Scientist: The target is a bacterial XRE family transcriptional regulator: MVNERTKVNYKPLWKILIDRDMSKAQIREEASIARSTVFKMVNNEYVAMDVLVRICMAFGCGMDDIVEIERQ

The starting binder is a nanobody, numbered sequentially along its chain: QVQLQESGGGLVQAGGSLRLSCAASAATISSYNMGWYRQAPGKERAAAAAALKSGIIWAADSVKGRFTISRDNAKNTVYLQMNSLKPEDTAVYYCAAVNRRSGGRKYWGQGTQVTVSS

Colleague: All structures and binding effects here are model predictions, and experiments might show otherwise.

Scientist: Give me a call on asparagine in place of Leu52, in the binder's CDR2: keep, cut, or indifferent?

Colleague: Cut; predicted binding is worse than for the starting design, our reference. Leu52 rests against the target's Val53 and Cys56, whereas the variant has no reliable pose. A polar amide probably suits that nonpolar patch poorly.

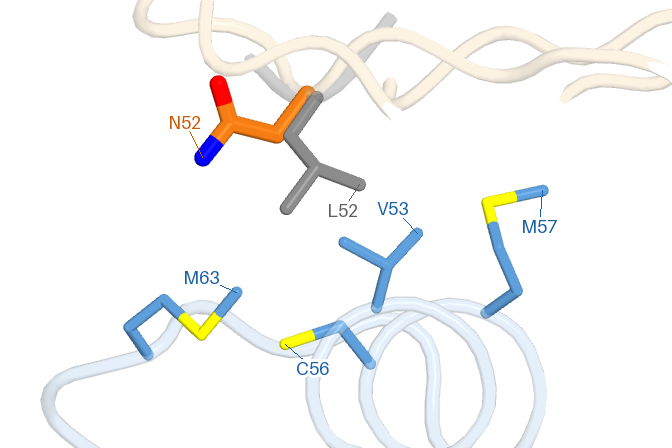
Asparagine in place of Leu52, overlaid on the reference pose near the target's Val53 and Cys56, with the old side chain gray, the new one orange and target residues blue. Only one of the repeated predictions is pictured each time, with dashes for its possible hydrogen bonds; some don't hold up in repeat predictions, and the text doesn't count them.

Scientist: Should lysine in place of Trp58, also in CDR2, bind worse than the reference?

Colleague: Yes, it is predicted to bind worse. Trp58 lies against the target's Asp50 and Val53, and with lysine the binder finds no convincing placement. Lysine could in principle pair with the aspartate, but the broad ring seems to matter more.

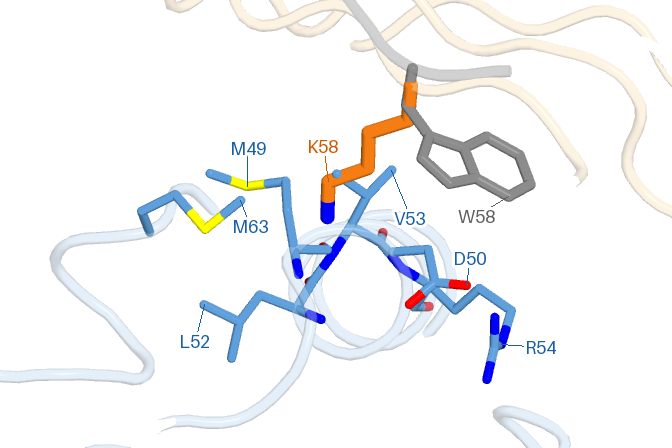
Lysine in place of Trp58, overlaid on the reference pose near the target's Met49, Asp50 and Val53.

Scientist: Categorise aspartate in place of Ser54, in CDR2: affinity-enhancing, affinity-reducing, or affinity-neutral.

Colleague: Affinity-enhancing in the predictions, so this becomes the reference. Ser54 has no consistent contact, while Asp54 hydrogen-bonds to the backbone of the target's Met63. A carboxylate is a good acceptor for a backbone NH, which plausibly explains the gain.

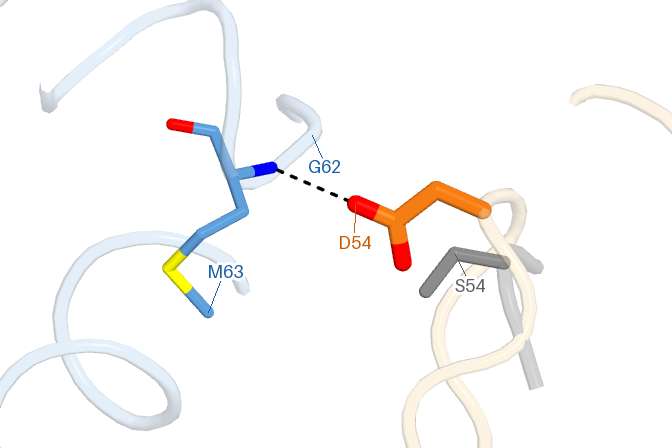
Aspartate in place of Ser54, beside the target's Gly62 and Met63.

Scientist: Consider serine in place of Asn33, in CDR1. Does it raise, lower, or preserve binding?

Colleague: It lowers predicted binding sharply. Asn33 hydrogen-bonds to the backbone of the target's Cys56 and Cys61 and touches Met57. The variant has no dependable pose, perhaps because serine's short hydroxyl cannot bridge both backbone sites.

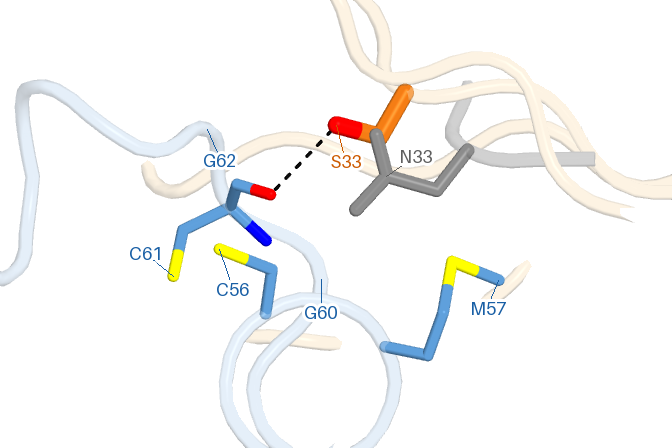
Serine in place of Asn33, near the target's Cys56, Met57 and Cys61.

Scientist: What is your call on arginine in place of Asn33?

Colleague: Cut; modelled binding is far worse. No trustworthy pose emerges to replace asparagine's hydrogen-bonded one. Arginine has donors to spare, but it is probably too long for a site so close to the target's backbone.

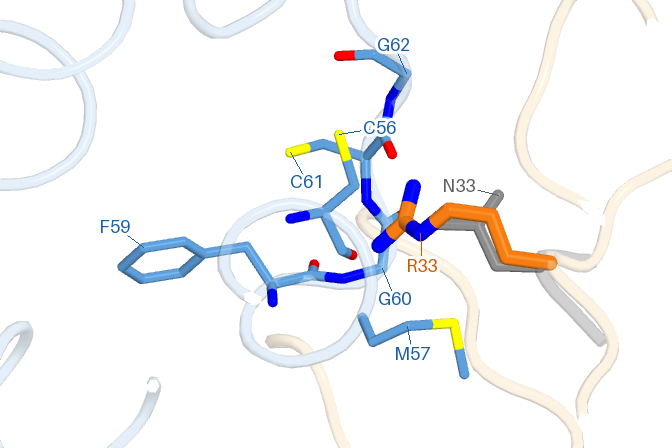
Arginine in place of Asn33, overlaid on the reference pose near the target's Cys56, Met57 and Cys61.

Scientist: Would glycine in place of Asn33 bind worse than the reference?

Colleague: Yes, far worse by prediction. Glycine has no side chain to make those hydrogen bonds or touch the target's Met57, and the pose is uncertain. With both smaller and larger residues faring badly, the site appears to need the amide's particular reach.

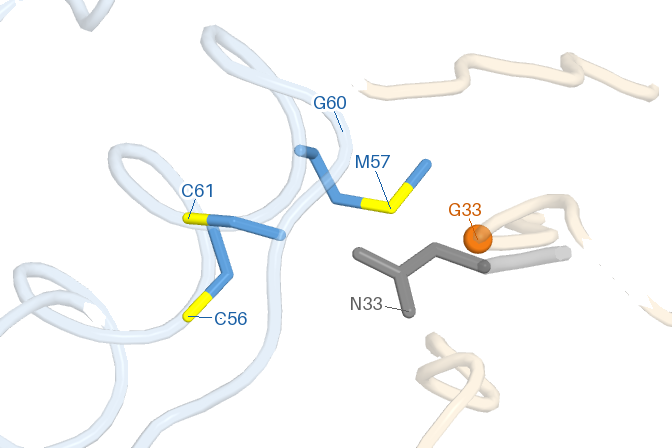
Glycine in place of Asn33, near the target's Cys56, Met57 and Cys61.

Scientist: How would you categorise leucine in place of Met34, in CDR1?

Colleague: Affinity-neutral, as computed, and the reference keeps methionine. Either side chain only grazes the target's Met57, so exchanging similarly sized hydrophobic residues changes little at the interface.

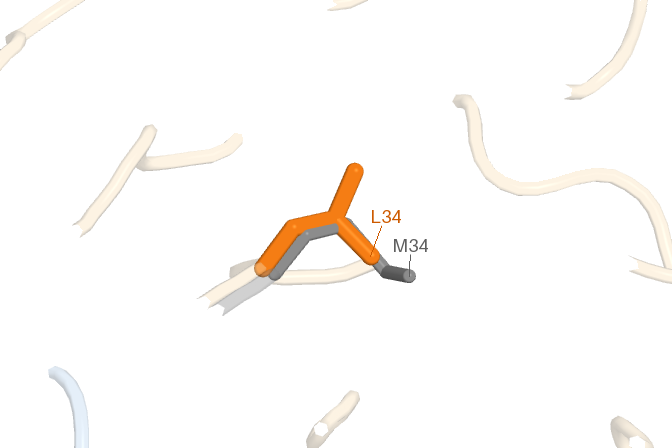
Leucine in place of Met34, with no target residue near enough to draw.

Scientist: Consider asparagine in place of Asp54. What happens to binding?

Colleague: Predicted binding drops steeply. Asp54 hydrogen-bonds to the backbone of the target's Met63, while the variant lacks a credible pose. Asparagine has nearly the same shape but is neutral and a weaker acceptor. Since serine also does less well, I infer that the charged carboxylate matters.

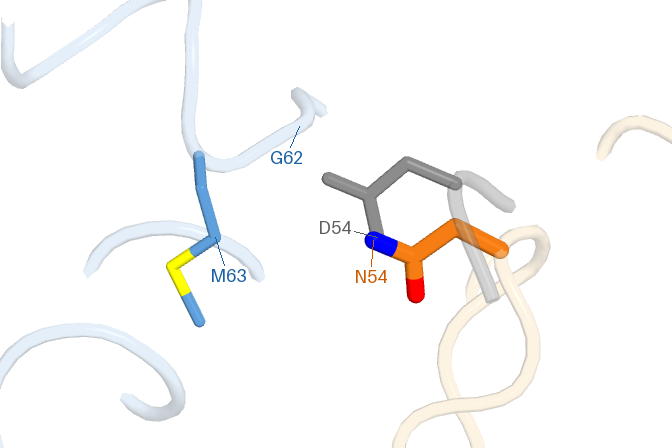
Asparagine in place of Asp54, beside the target's Gly62 and Met63.

Scientist: Keep, cut, or indifferent on asparagine in place of Trp58?

Colleague: Cut; binding is expected to be much worse. The ring that covers the target's Asp50 and Val53 is gone, and the binder no longer docks convincingly. Like lysine, asparagine probably offers too little flat, nonpolar surface.

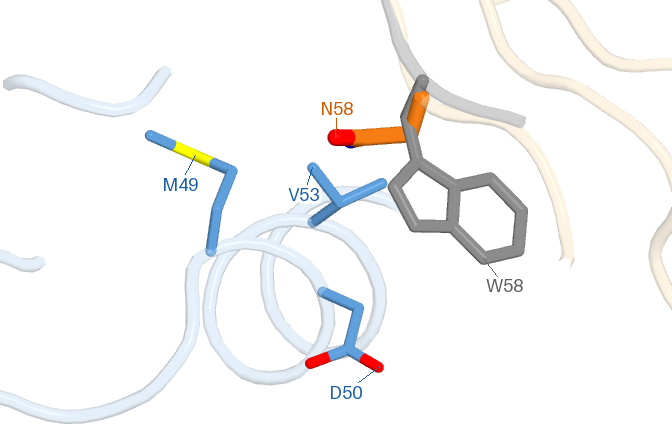
Asparagine in place of Trp58, overlaid on the reference pose near the target's Met49, Asp50 and Val53.

Scientist: Should phenylalanine in place of Gly103, in CDR3, bind worse than the reference?

Colleague: No, it should bind better according to the predictions, and it becomes the reference. Gly103 only brushes the target's Arg20, whereas Phe103 nestles against Arg20, Met22 and Phe59. The binder's Gly104 also gains a backbone-to-backbone hydrogen bond with the target's Ala58. The ring likely covers unused nonpolar surface and helps seat the loop.

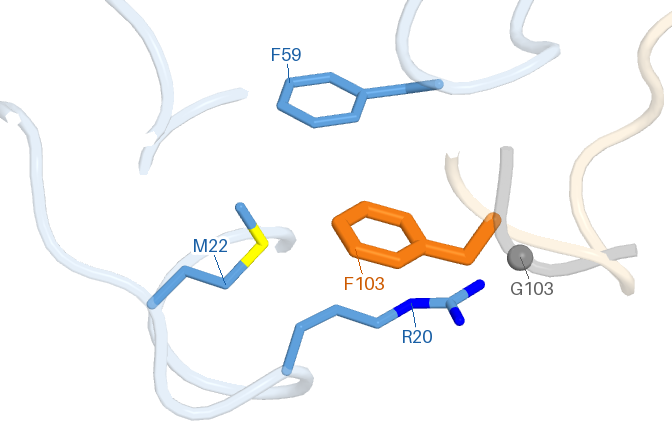
Phenylalanine in place of Gly103, with the target's Arg20, Met22 and Phe59.

Scientist: Categorise valine in place of Ala50, in CDR2.

Colleague: Affinity-enhancing, as modelled, so valine is carried forward with Asp54 and Phe103. Ala50 touches only the target's Met57; Val50 keeps that contact and reaches Val53 too. Its extra methyl groups probably fill a small hydrophobic gap against the helix.

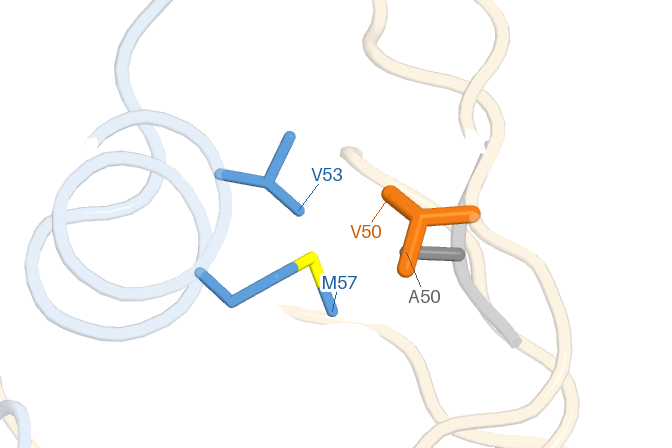
Valine in place of Ala50, against the target's Val53 and Met57.

Scientist: Does aspartate in place of Val98, in CDR3, raise, lower, or preserve binding?

Colleague: It lowers predicted binding greatly. Val98 sits against the target's Met57 and Gly60, and the aspartate variant has no reliable pose. Burying a charge there would likely cost its surrounding water without supplying a partner.

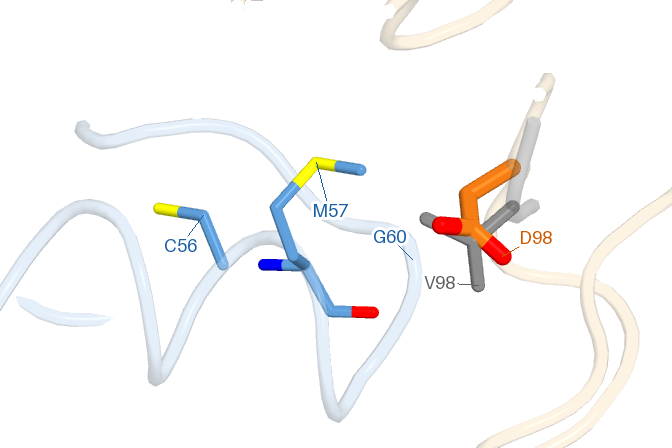
Aspartate in place of Val98, near the target's Cys56, Met57 and Gly60.

Scientist: Give me a call on tyrosine in place of Val98.

Colleague: Cut; computed binding is far worse. Valine's fit against the target's Met57 and Gly60 gives way to an uncertain placement. Tyrosine offers plenty of nonpolar surface, so its bulk, or perhaps its hydroxyl, is the likelier problem.

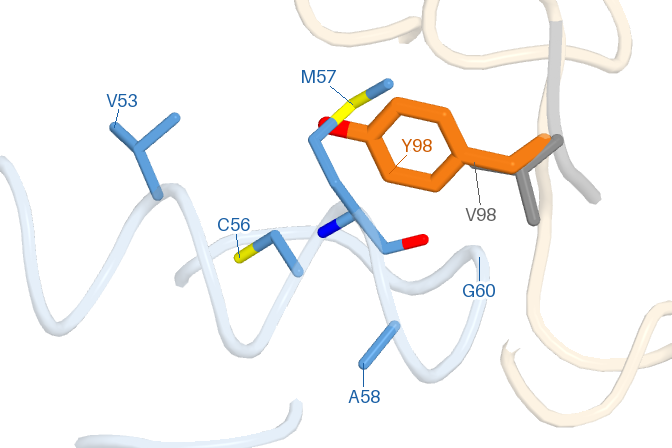
Tyrosine in place of Val98, overlaid on the reference pose near the target's Met57, Ala58 and Gly60.

Scientist: Would leucine in place of Phe103 bind worse than the reference?

Colleague: No, it is predicted to bind about the same, and phenylalanine stays. In the current reference, Phe103 leans mainly on the target's Met22. Leucine leans on Phe59 instead, and the binder's Arg100 loses a backbone hydrogen bond with the target's Arg20. The patch seems to reward hydrophobic bulk without requiring a ring.

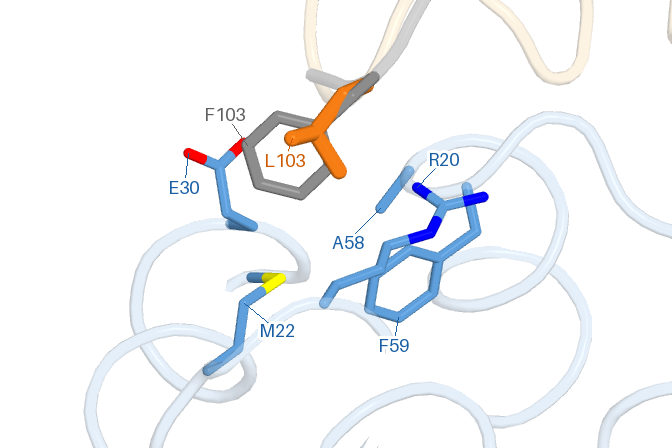
Leucine in place of Phe103, near the target's Arg20, Met22 and Phe59.

Scientist: Which category fits aspartate in place of Lys106, in CDR3?

Colleague: Strongly affinity-reducing, by prediction. Lys106 lies against the target's Met57, presumably through its hydrocarbon stem, and the variant yields no dependable pose. Aspartate both shortens that stem and reverses the charge, so we cannot tell which change matters more.

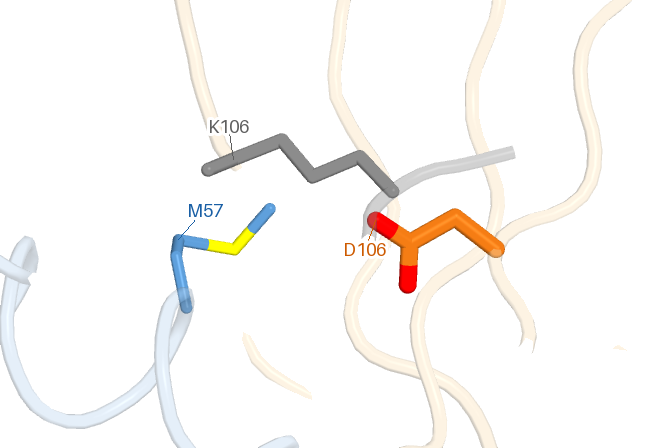
Aspartate in place of Lys106, beside the target's Met57.

Scientist: Consider serine in place of Asn33 again, now with Val50 and Phe103 present. What does it do to binding?

Colleague: It lowers predicted binding sharply here too. This time there is a pose, in which serine barely reaches the target's Met57 and Cys61 and makes neither of asparagine's hydrogen bonds. The binder's Leu52 picks up contact with Met57, but framework residue Tyr37 loses it, and Lys53 loses its hydrogen bond to the backbone of the target's Gly60. Asn33 therefore seems to position its neighbours as well.

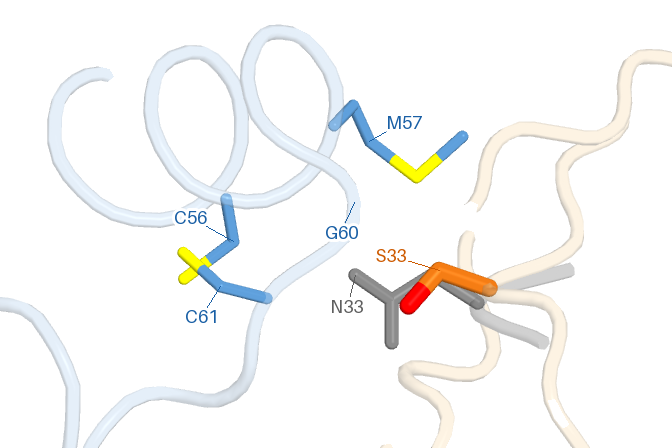
Serine in place of Asn33, with the target's Cys56, Met57, Gly60 and Cys61.

Scientist: Keep, cut, or indifferent on leucine in place of Asn99, in CDR3?

Colleague: Cut; predicted binding is far worse. Both residues merely skim the target's Phe59 and Gly60, so the direct contacts don't explain it. Elsewhere, the binder's Arg100 gains packing against Gly60 while Lys106 loses contact with Met57. Asn99 may help shape the loop, though that is an inference.

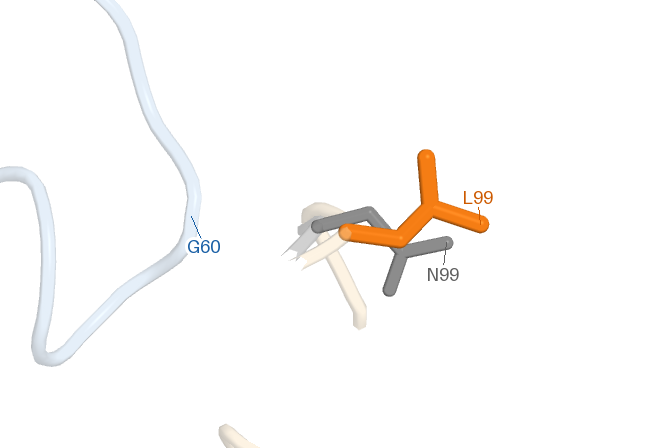
Leucine in place of Asn99, near the target's Gly60.

Scientist: Should tryptophan in place of Val98 bind worse than the reference?

Colleague: Yes, much worse in the predictions. Valine's contacts with the target's Met57 and Gly60 are replaced by no convincing pose. Taken with tyrosine and aspartate, this suggests a tight space suited to a small, nonpolar side chain.

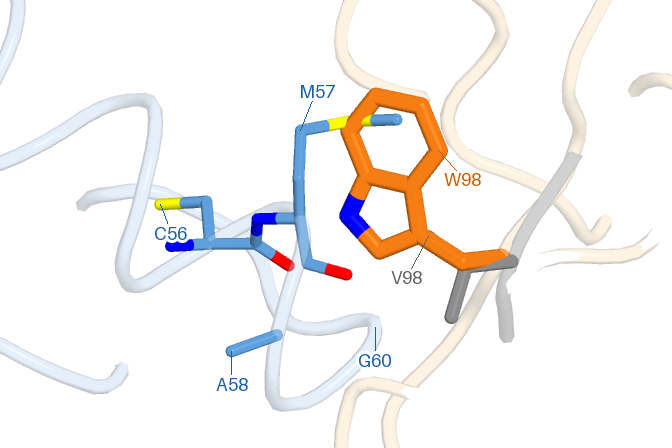
Tryptophan in place of Val98, overlaid on the reference pose near the target's Cys56, Met57 and Gly60.

Scientist: Which design comes out best overall?

Colleague: The one with valine in place of Ala50, aspartate in place of Ser54 and phenylalanine in place of Gly103. It is predicted to bind far better than the starting design, although confidence in its interface is only moderate.

Its sequence is: QVQLQESGGGLVQAGGSLRLSCAASAATISSYNMGWYRQAPGKERAAAAVALKDGIIWAADSVKGRFTISRDNAKNTVYLQMNSLKPEDTAVYYCAAVNRRSFGRKYWGQGTQVTVSS

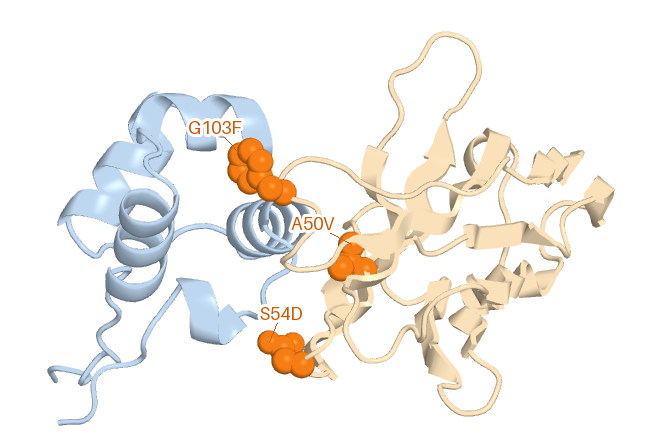
The whole final complex, with the target pale blue, the binder pale orange and the side chains that differ from the start as orange spheres.

Scientist: So what does this target want from a binder?

Colleague: The predictions favor close nonpolar packing along the target's helix bearing Val53, Cys56 and Met57. On the binder, that means compact valines at 50 and 98, leucine at 52 and tryptophan's broad ring at 58, with Tyr37 and Lys106 also meeting Met57. A sizeable hydrophobic residue at 103, phenylalanine or leucine, extends the interface toward the target's Met22 and Phe59.

They also favor hydrogen bonds to the target's backbone from Cys56 to Met63. The binder's Asn33 bridges Cys56 and Cys61, and the Asp54 carboxylate engages Met63, while Lys53, Arg100 and Gly104 add further backbone bonds.

The things to avoid, on these predictions, are replacing Asn33, neutralising Asp54, putting polar residues at 52 or 58, adding charge or a large ring at 98, and placing aspartate at 106. Light contact does not guarantee freedom either: the binder's position 34 tolerates leucine, but position 99 is better left as asparagine.